Mutating a minibinder against a Bacillota phosphoesterase

Target phosphoesterase (possibly one domain of the protein): MYDIIPERQTKGGSDMKILVLSDSHSALQFMRQCVESVKPDAIIHLGDFFDDGVVIHEENPDTPFYQVPGNCDRFRCPSWQPETLVQPVFGVNLFMTHGHRYNVKMGLGALLKDARASRVDGVLYGHTHQADCRREPDGLWILNPGSCGYGGGTAGLIQVENREILSCRILRDEDL

Starting minibinder, 63 residues: QEYELLKAAPRPRRDPDGGEPRLIFGFAFRRRDGRPVYAYRSAPAAASTLEAEARKALRRLER

The two are predicted to dock like this:
Amino acid sequence: MYDIIPERQTKGGSDMKILVLSDSHSALQFMRQCVESVKPDAIIHLGDFFDDGVVIHEENPDTPFYQVPGNCDRFRCPSWQPETLVQPVFGVNLFMTHGHRYNVKMGLGALLKDARASRVDGVLYGHTHQADCRREPDGLWILNPGSCGYGGGTAGLIQVENREILSCRILRDEDL
Amino acid sequence: QEYELLKAAPRPRRDPDGGEPRLIFGFAFRRRDGRPVYAYRSAPAAASTLEAEARKALRRLER
Repeated sequence: MYDIIPERQTKGGSDMKILVLSDSHSALQFMRQCVESVKPDAIIHLGDFFDDGVVIHEENPDTPFYQVPGNCDRFRCPSWQPETLVQPVFGVNLFMTHGHRYNVKMGLGALLKDARASRVDGVLYGHTHQADCRREPDGLWILNPGSCGYGGGTAGLIQVENREILSCRILRDEDL
Repeated sequence: QEYELLKAAPRPRRDPDGGEPRLIFGFAFRRRDGRPVYAYRSAPAAASTLEAEARKALRRLER
């Protein structure tokens, strides 16, 4: 019998992991590796392709899941699917978009204006295939998980503790 | 009856690996409070039906 080692916390504890995936372009195996390695408490997929998110959700039916469509999903995704979600996830408010509607390849100005107007704790976007996470001087977290399918594969990981974002980092193949 | 099916949009799934053909079923349900809820399922094209997949989506929402 193990006498002094604390038991691991349940998923309902104070420490939660949010896996963020985008621009997967059919790279299902990379996404599966991320899920297996991270064992996330929630999964977010930011589009390109929306259907890759559906597959991952079906494989993980008990995991909270959020998804938005990307620019490549325009003529396949039903028109009633919201392209932007603003959702609390484990007590932190996240602004989720693929980013193409905000022209994020030209800069983040329009995106951040809307995100700040929504009073969110974090902004999640994709489209550029350039992984990045940082915290702005006003405390706003910004995460682009990069692409699952292009450039060697990347994903985002958000850790939430006590309803606050503790950290944001980029996962690459060597981290899995 | 907490949910009413409003819309359904089945389509072929994008599958670059050449596996068994699959469909993506998109559903829009209405909750008793009138708000829409969206759900998606992926299922083999053979032997899947709109009704069966809608019921599975509904059961997941009702958990």

The site combined nonpolar side chains, including target F50, V54, P78 and W80, with charged ones, including target D51, E58, D62 and R76. The binder covered it with three strands and nearby loops, while the end of its helix reached target H57 and E58. All structures and binding outcomes here were computed, and none was measured in an assay. Each variant was made from the incumbent, meaning the best design up to that point.

1. F27->H/Y38->A/R63->A was evaluated first, and the result was predicted to be a far looser binder than the incumbent. Binder Y38 had rested against target W80 and P82, while F27 only grazed that tryptophan. Binder R63 had formed a salt bridge with target D62 and a hydrogen bond to the P61 backbone. The variant could not be placed reliably. Alanine at either position would remove those side-chain contacts, a plausible cost, but no single mutation could be blamed.

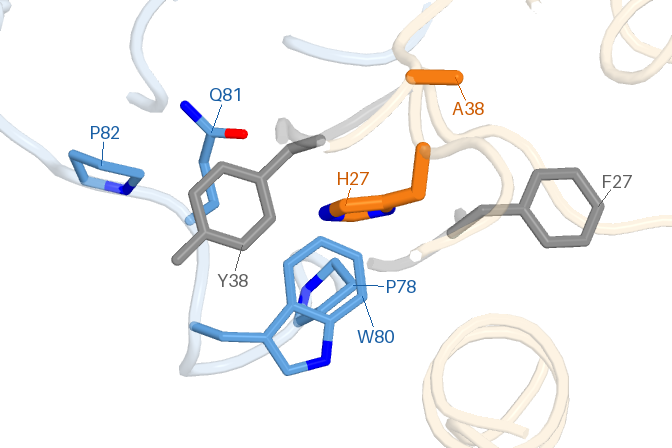
Y38->A and F27->H overlaid on the earlier pose near target W80 and P82, with old side chains gray, new ones orange and target residues blue. The close-ups each come from a single predicted structure, whose polar contacts are dashed; the text goes by what most predictions agree on, which may be fewer bonds.

2. The binder with R60->Y was a weaker predicted hit than the incumbent. From the binder helix, R60 had lain against target H57 and paired with target E58. No dependable pose emerged for the variant. Tyrosine can pack against histidine but offers glutamate no positive charge, so this lone mutation suggested that the salt bridge mattered.

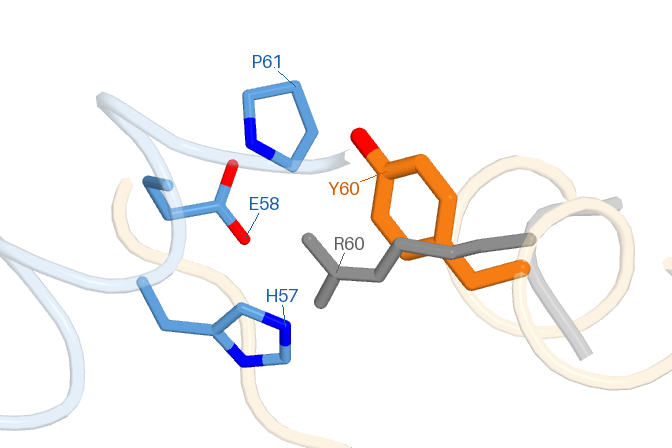
R60->Y overlaid on the earlier pose, beside target H57, E58 and P61.

3. Once I24->A/Y38->I/S42->N was made, the binder was expected to grip far more loosely than the incumbent. Binder I24 had covered target D51 and V54, binder Y38 had met target W80 and P82, and binder S42 had skimmed the target helix around V55. The new binding geometry was uncertain. Shrinking I24 and removing the ring at 38 probably thinned the packing on both strands.

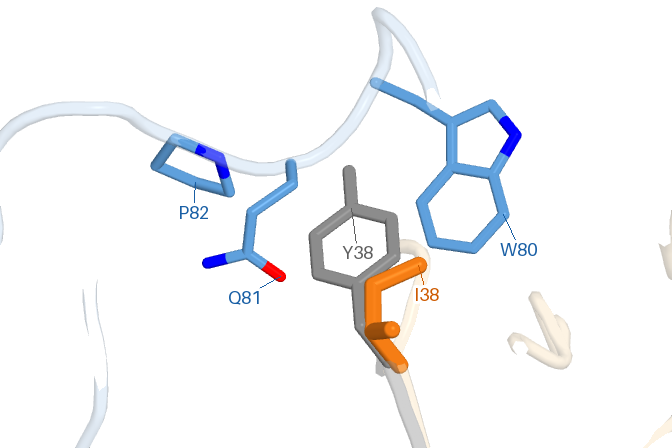
Y38->I superimposed on the earlier pose, with target W80, Q81 and P82.

4. R11->K/P16->Q/A28->I rendered the binder far less potent than the incumbent in predicted binding. Binder R11 had bridged to target D51 and hydrogen-bonded to the target R76 backbone, while binder P16 and A28 touched target S26 and W80, respectively. Lysine keeps the charge with less reach, and isoleucine might crowd the tryptophan. With no trustworthy pose, both explanations remained guesses.

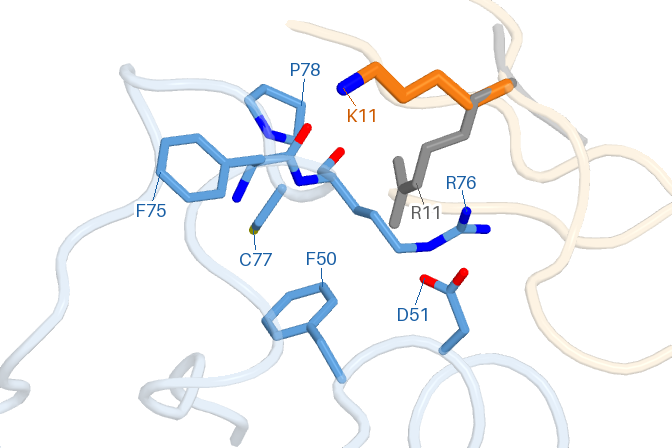
R11->K overlaid on the earlier pose, near target D51, R76 and P78.

5. In the model, R14->M/I24->K/Y40->N appeared to leave the binder far worse at binding than the incumbent. Binder Y40, on the third strand, had nestled among target F50, V54, P78 and W80 and hydrogen-bonded to target Q81. Asparagine could hardly fill that space, and lysine at 24 put a charge where isoleucine had met target V54. Binder R14 had leaned on target F49. Any of the changes could have contributed, as the variant had no well-defined placement.

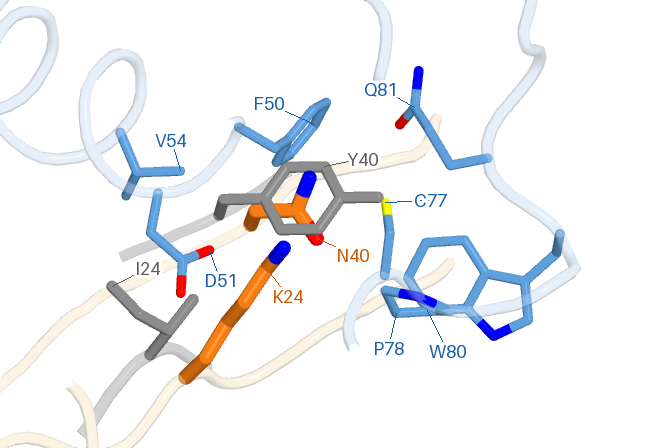
Y40->N and I24->K laid over the earlier pose, with target F50, D51, V54 and Q81.

6. Next came A28->V/Y40->I, and the result was a far looser binder than the incumbent by prediction. Isoleucine kept binder position 40 hydrophobic but lacked the ring and the hydroxyl available to target Q81. Valine added bulk where binder A28 had met target W80. No reliable complex formed, so a poor fit at either position was only an inference.

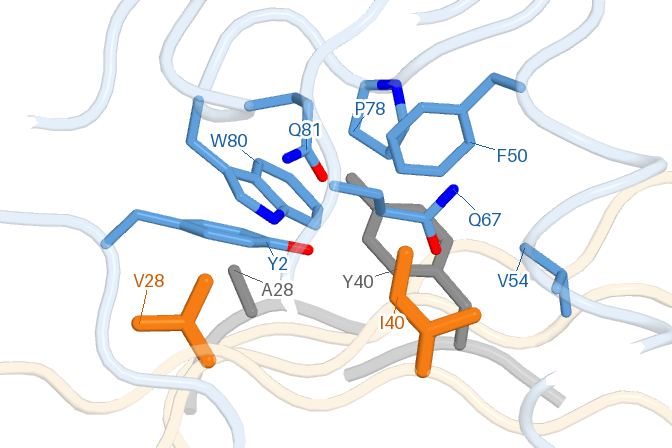
Y40->I and A28->V with target F50, V54, W80 and Q81.

7. With R13->P alone, the binder was computed to be a far weaker hit than the incumbent. This loop arginine had rested on target V55, a modest contact for so large a loss. Proline also restricts the backbone and removes its amide hydrogen, so it may have distorted the stretch where binder R11 and P12 held target R76. The pose was too uncertain to confirm that.

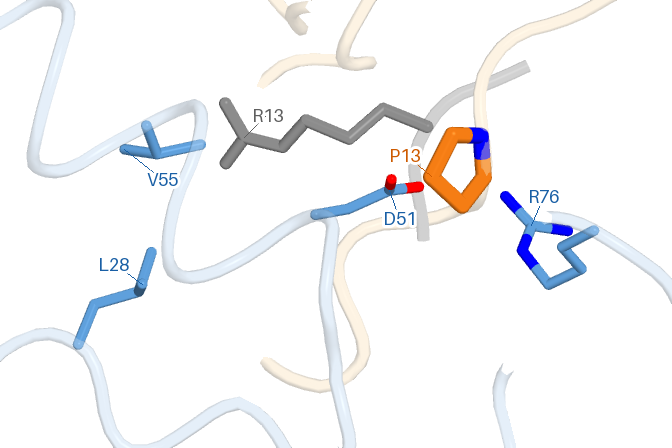
R13->P superimposed on the earlier pose, near target D51, V55 and R76.

8. After R11->M/R13->Y/I24->V, the modelled grip was far looser than the incumbent's. Methionine could not reproduce binder R11's salt bridge to target D51 or its side-chain hydrogen bond to target R76. Tyrosine replaced the flexible cation beside target V55, and valine shortened the side chain facing target V54. No clear pose resulted, though losing positive charge near an acidic surface was one plausible cause.

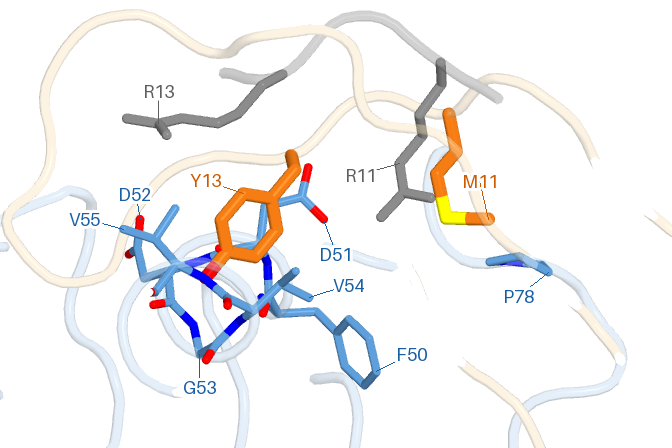
R11->M and R13->Y laid over the earlier pose, with target D51, D52 and V55.

9. R14->L/G26->Q/Y38->N left predicted potency about equal to that of the incumbent, which stayed. Binder L14 kept contact with target F49, added target D51 and R76, and hydrogen-bonded to D51 through its backbone. Where glycine had only brushed target W80, binder Q26 reached target P78 and bonded to Q81. However, binder N38 lost target W80, and binder Y40 lost target P78 and Q81. Gains and losses seemed to cancel.

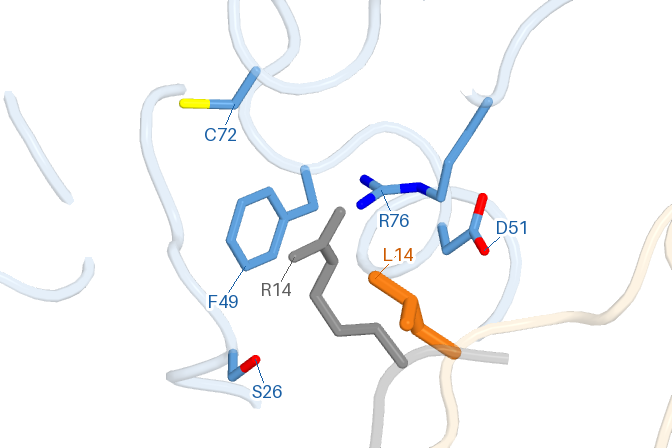
R14->L beside target F49, D51 and R76.

10. In the model, R11->H/R14->L appeared to make the binder better at binding than the incumbent, and both mutations were carried forward. Binder H11 still lay against target R76, without arginine's salt bridge or hydrogen bond, and L14 made no lasting contact. Binder R13 now paired with target D51 and D52. Both replaced arginines had sat close to the positive target R76, so reduced repulsion may have helped, although neither mutation was tested alone.

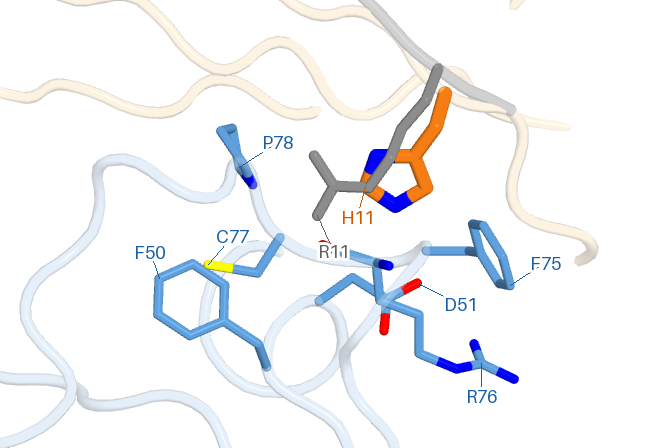
R11->H with target D51, R76 and P78.

11. The mutations evaluated next were H11->Y/R13->E/D17->Q, giving a far looser predicted binder than the incumbent. The pose shifted, and binder Y11 gained hydrogen bonds to target D51 and the R76 backbone. But binder E13 lost the salt bridges to target D51 and D52, and binder Q17 lost aspartate's links to target Q29 and R32. Reversing a charge beside acidic residues and neutralizing another probably outweighed the gains.

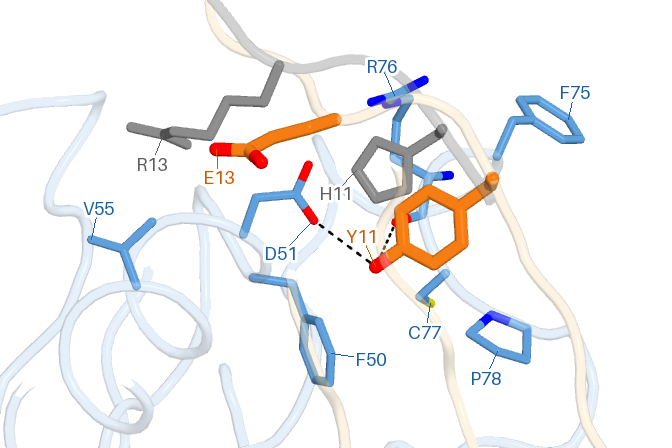
H11->Y and R13->E near target D51, V55 and R76.

12. The binder with G26->I was a stronger predicted hit than the incumbent and replaced it. Glycine, on the second strand, had scarcely reached target P78 and W80. Isoleucine packed against both, as well as target F50 and C77. Some contacts elsewhere rearranged, but the mutation was made alone and so earned the credit. Most likely it filled a hydrophobic gap that glycine, having no side chain, had left open.

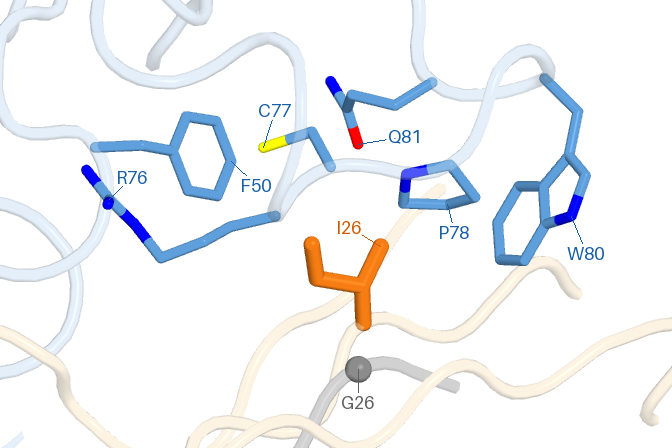
G26->I among target F50, C77, P78 and W80.

13. Once A8->L/D17->T was made, the binder was predicted to hold the target far more loosely than the incumbent did. Binder A8, on the first strand, had only grazed target W80, and the loop residue D17 had only grazed target L28. The variant could not be positioned with confidence, and those faint contacts did not explain the loss.

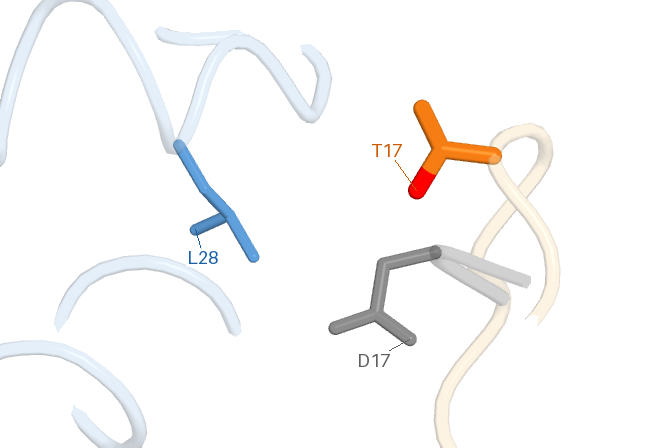
D17->T beside target L28.

14. P10->R/L14->R/P36->L made the binder more potent than the incumbent in computed binding, and all three were kept. Binder L14 had been touching target R76. The restored arginine added target F49 and a backbone hydrogen bond to target D51, despite the like charge nearby, which argued against R14 having been a simple liability. Binder positions 10 and 36 had no persistent target contact before or after. Removing prolines may have suited their strands, but the contributions were not separated.

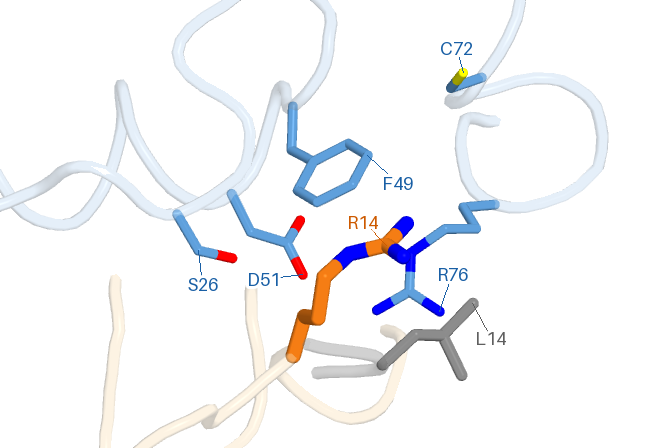
L14->R with target F49, D51 and R76.

15. As modelled, F27->Y/R35->I/V37->L left the binder far worse at binding than the incumbent. Of these strand residues, only F27 had even brushed the target, at W80. Afterwards the pose moved, placing binder Y27 against target P82 and binder I35 and L37 near target V86. The new contacts apparently belonged to a less favorable arrangement.

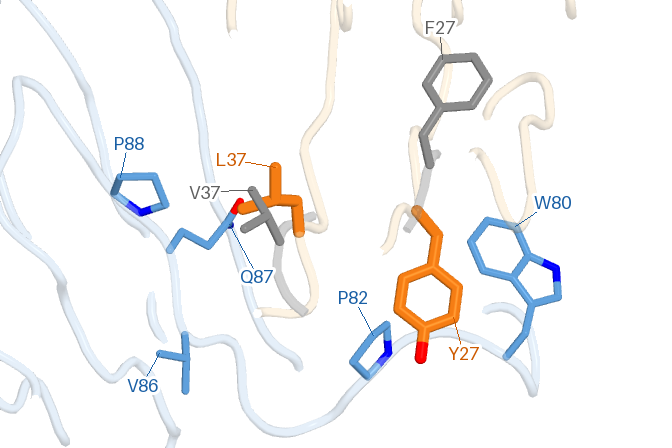
F27->Y and V37->L, with the old binder laid onto the new pose, near target W80, P82 and V86.

16. When R31->H/Y38->N/R41->D was evaluated, the prediction was a far looser binder than the incumbent. Binder N38 kept target P82 and bonded to Q81 but lost W80. Binder D41 replaced a salt bridge to target E58 with a like charge, and position 31 stayed off the interface. Y38->N had been tolerated in variant 9, which cast suspicion on the charge reversal, although the backgrounds differed.

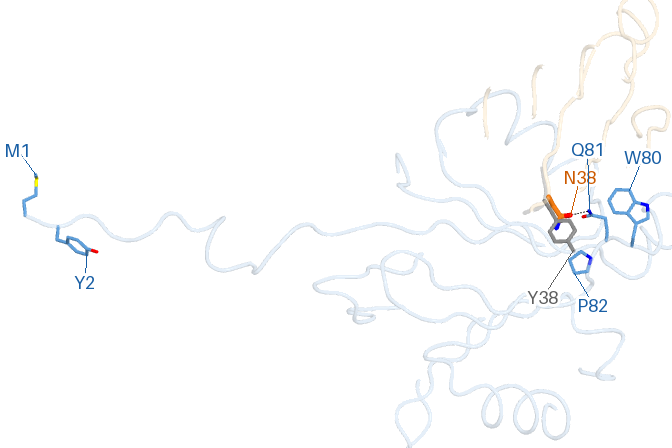
Y38->N beside target W80, Q81 and P82.

17. The binder with L36->M was a comparable hit in the prediction, so the incumbent stayed. Neither side chain at this third-strand position engaged the target consistently. Little change was a reasonable result for swapping similarly sized hydrophobic residues outside the interface.

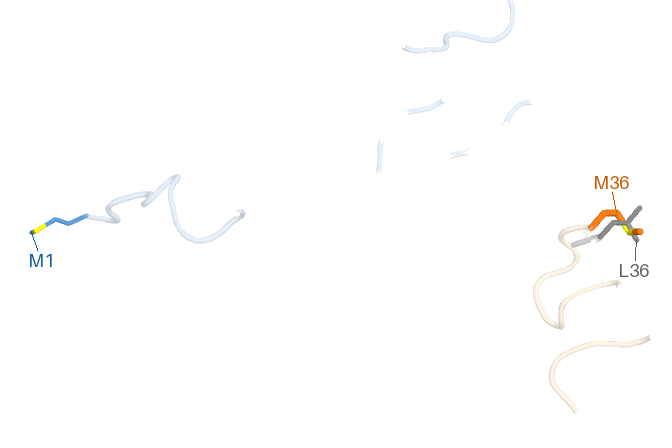
L36->M with target M1.

18. With R13->K/Y40->F/R41->M in place, the expected grip was looser than the incumbent's. Binder K13 still met target V55. Binder F40 retained packing against target F50 and V54 but, lacking a hydroxyl, lost the hydrogen bond to target Q81. Binder M41 gave up the salt bridge to target E58. Since much of the packing survived, the lost polar interactions were the likely cost.

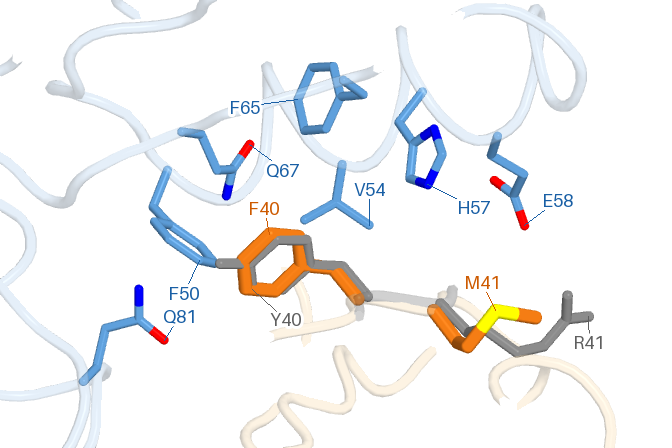
Y40->F and R41->M near target F50, V54, E58 and Q81.

19. K7->Q/R14->M/R41->E rendered the binder less potent than the incumbent in predicted binding. Binder Q7 touched target W80 as lysine had, and binder M14 kept the backbone bond to target D51 but lost target F49. Binder E41 could no longer pair with target E58. Every variant that replaced R41 fared worse, which suggested that this bridge mattered, though other mutations always came along.

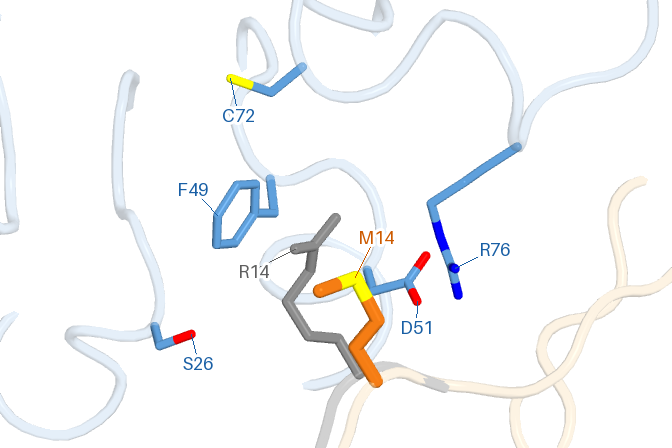
R14->M with target F49, D51 and R76.

The best design overall was variant 14, predicted to bind far better than the start. Its net mutations were P10->R/R11->H/G26->I/P36->L, with position 14 back at arginine.

Final sequence: QEYELLKAARHPRRDPDGGEPRLIFIFAFRRRDGRLVYAYRSAPAAASTLEAEARKALRRLER

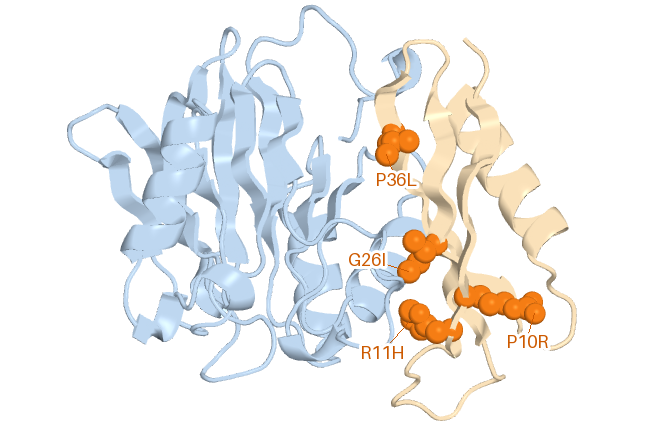
The final complex, with the target pale blue, the binder pale orange and side chains that differ from the start as orange spheres.

The predictions favored a binder sheet that filled the nonpolar patch around target F50, V54, C77, P78 and W80. Isoleucine at binder position 26 had the clearest support. Around it, the best design kept a hydrophobic I24, a small A28 and tyrosines at 38 and 40, the latter bonding to target Q81. Those preferences came from combined mutations, and Y38 was replaceable in one setting.

At the edges, the predictions favored binder arginines at 41 and 60 facing target E58, and histidine at 11 with arginines at 13 and 14 along target F49, D51, V55 and R76. Strand positions 10 and 36 may have been better off without proline. The changes to avoid, by these predictions, were proline at binder position 13 and tyrosine at 60, and less certainly acidic residues at 13 or 41 and loss of the tyrosine at 40.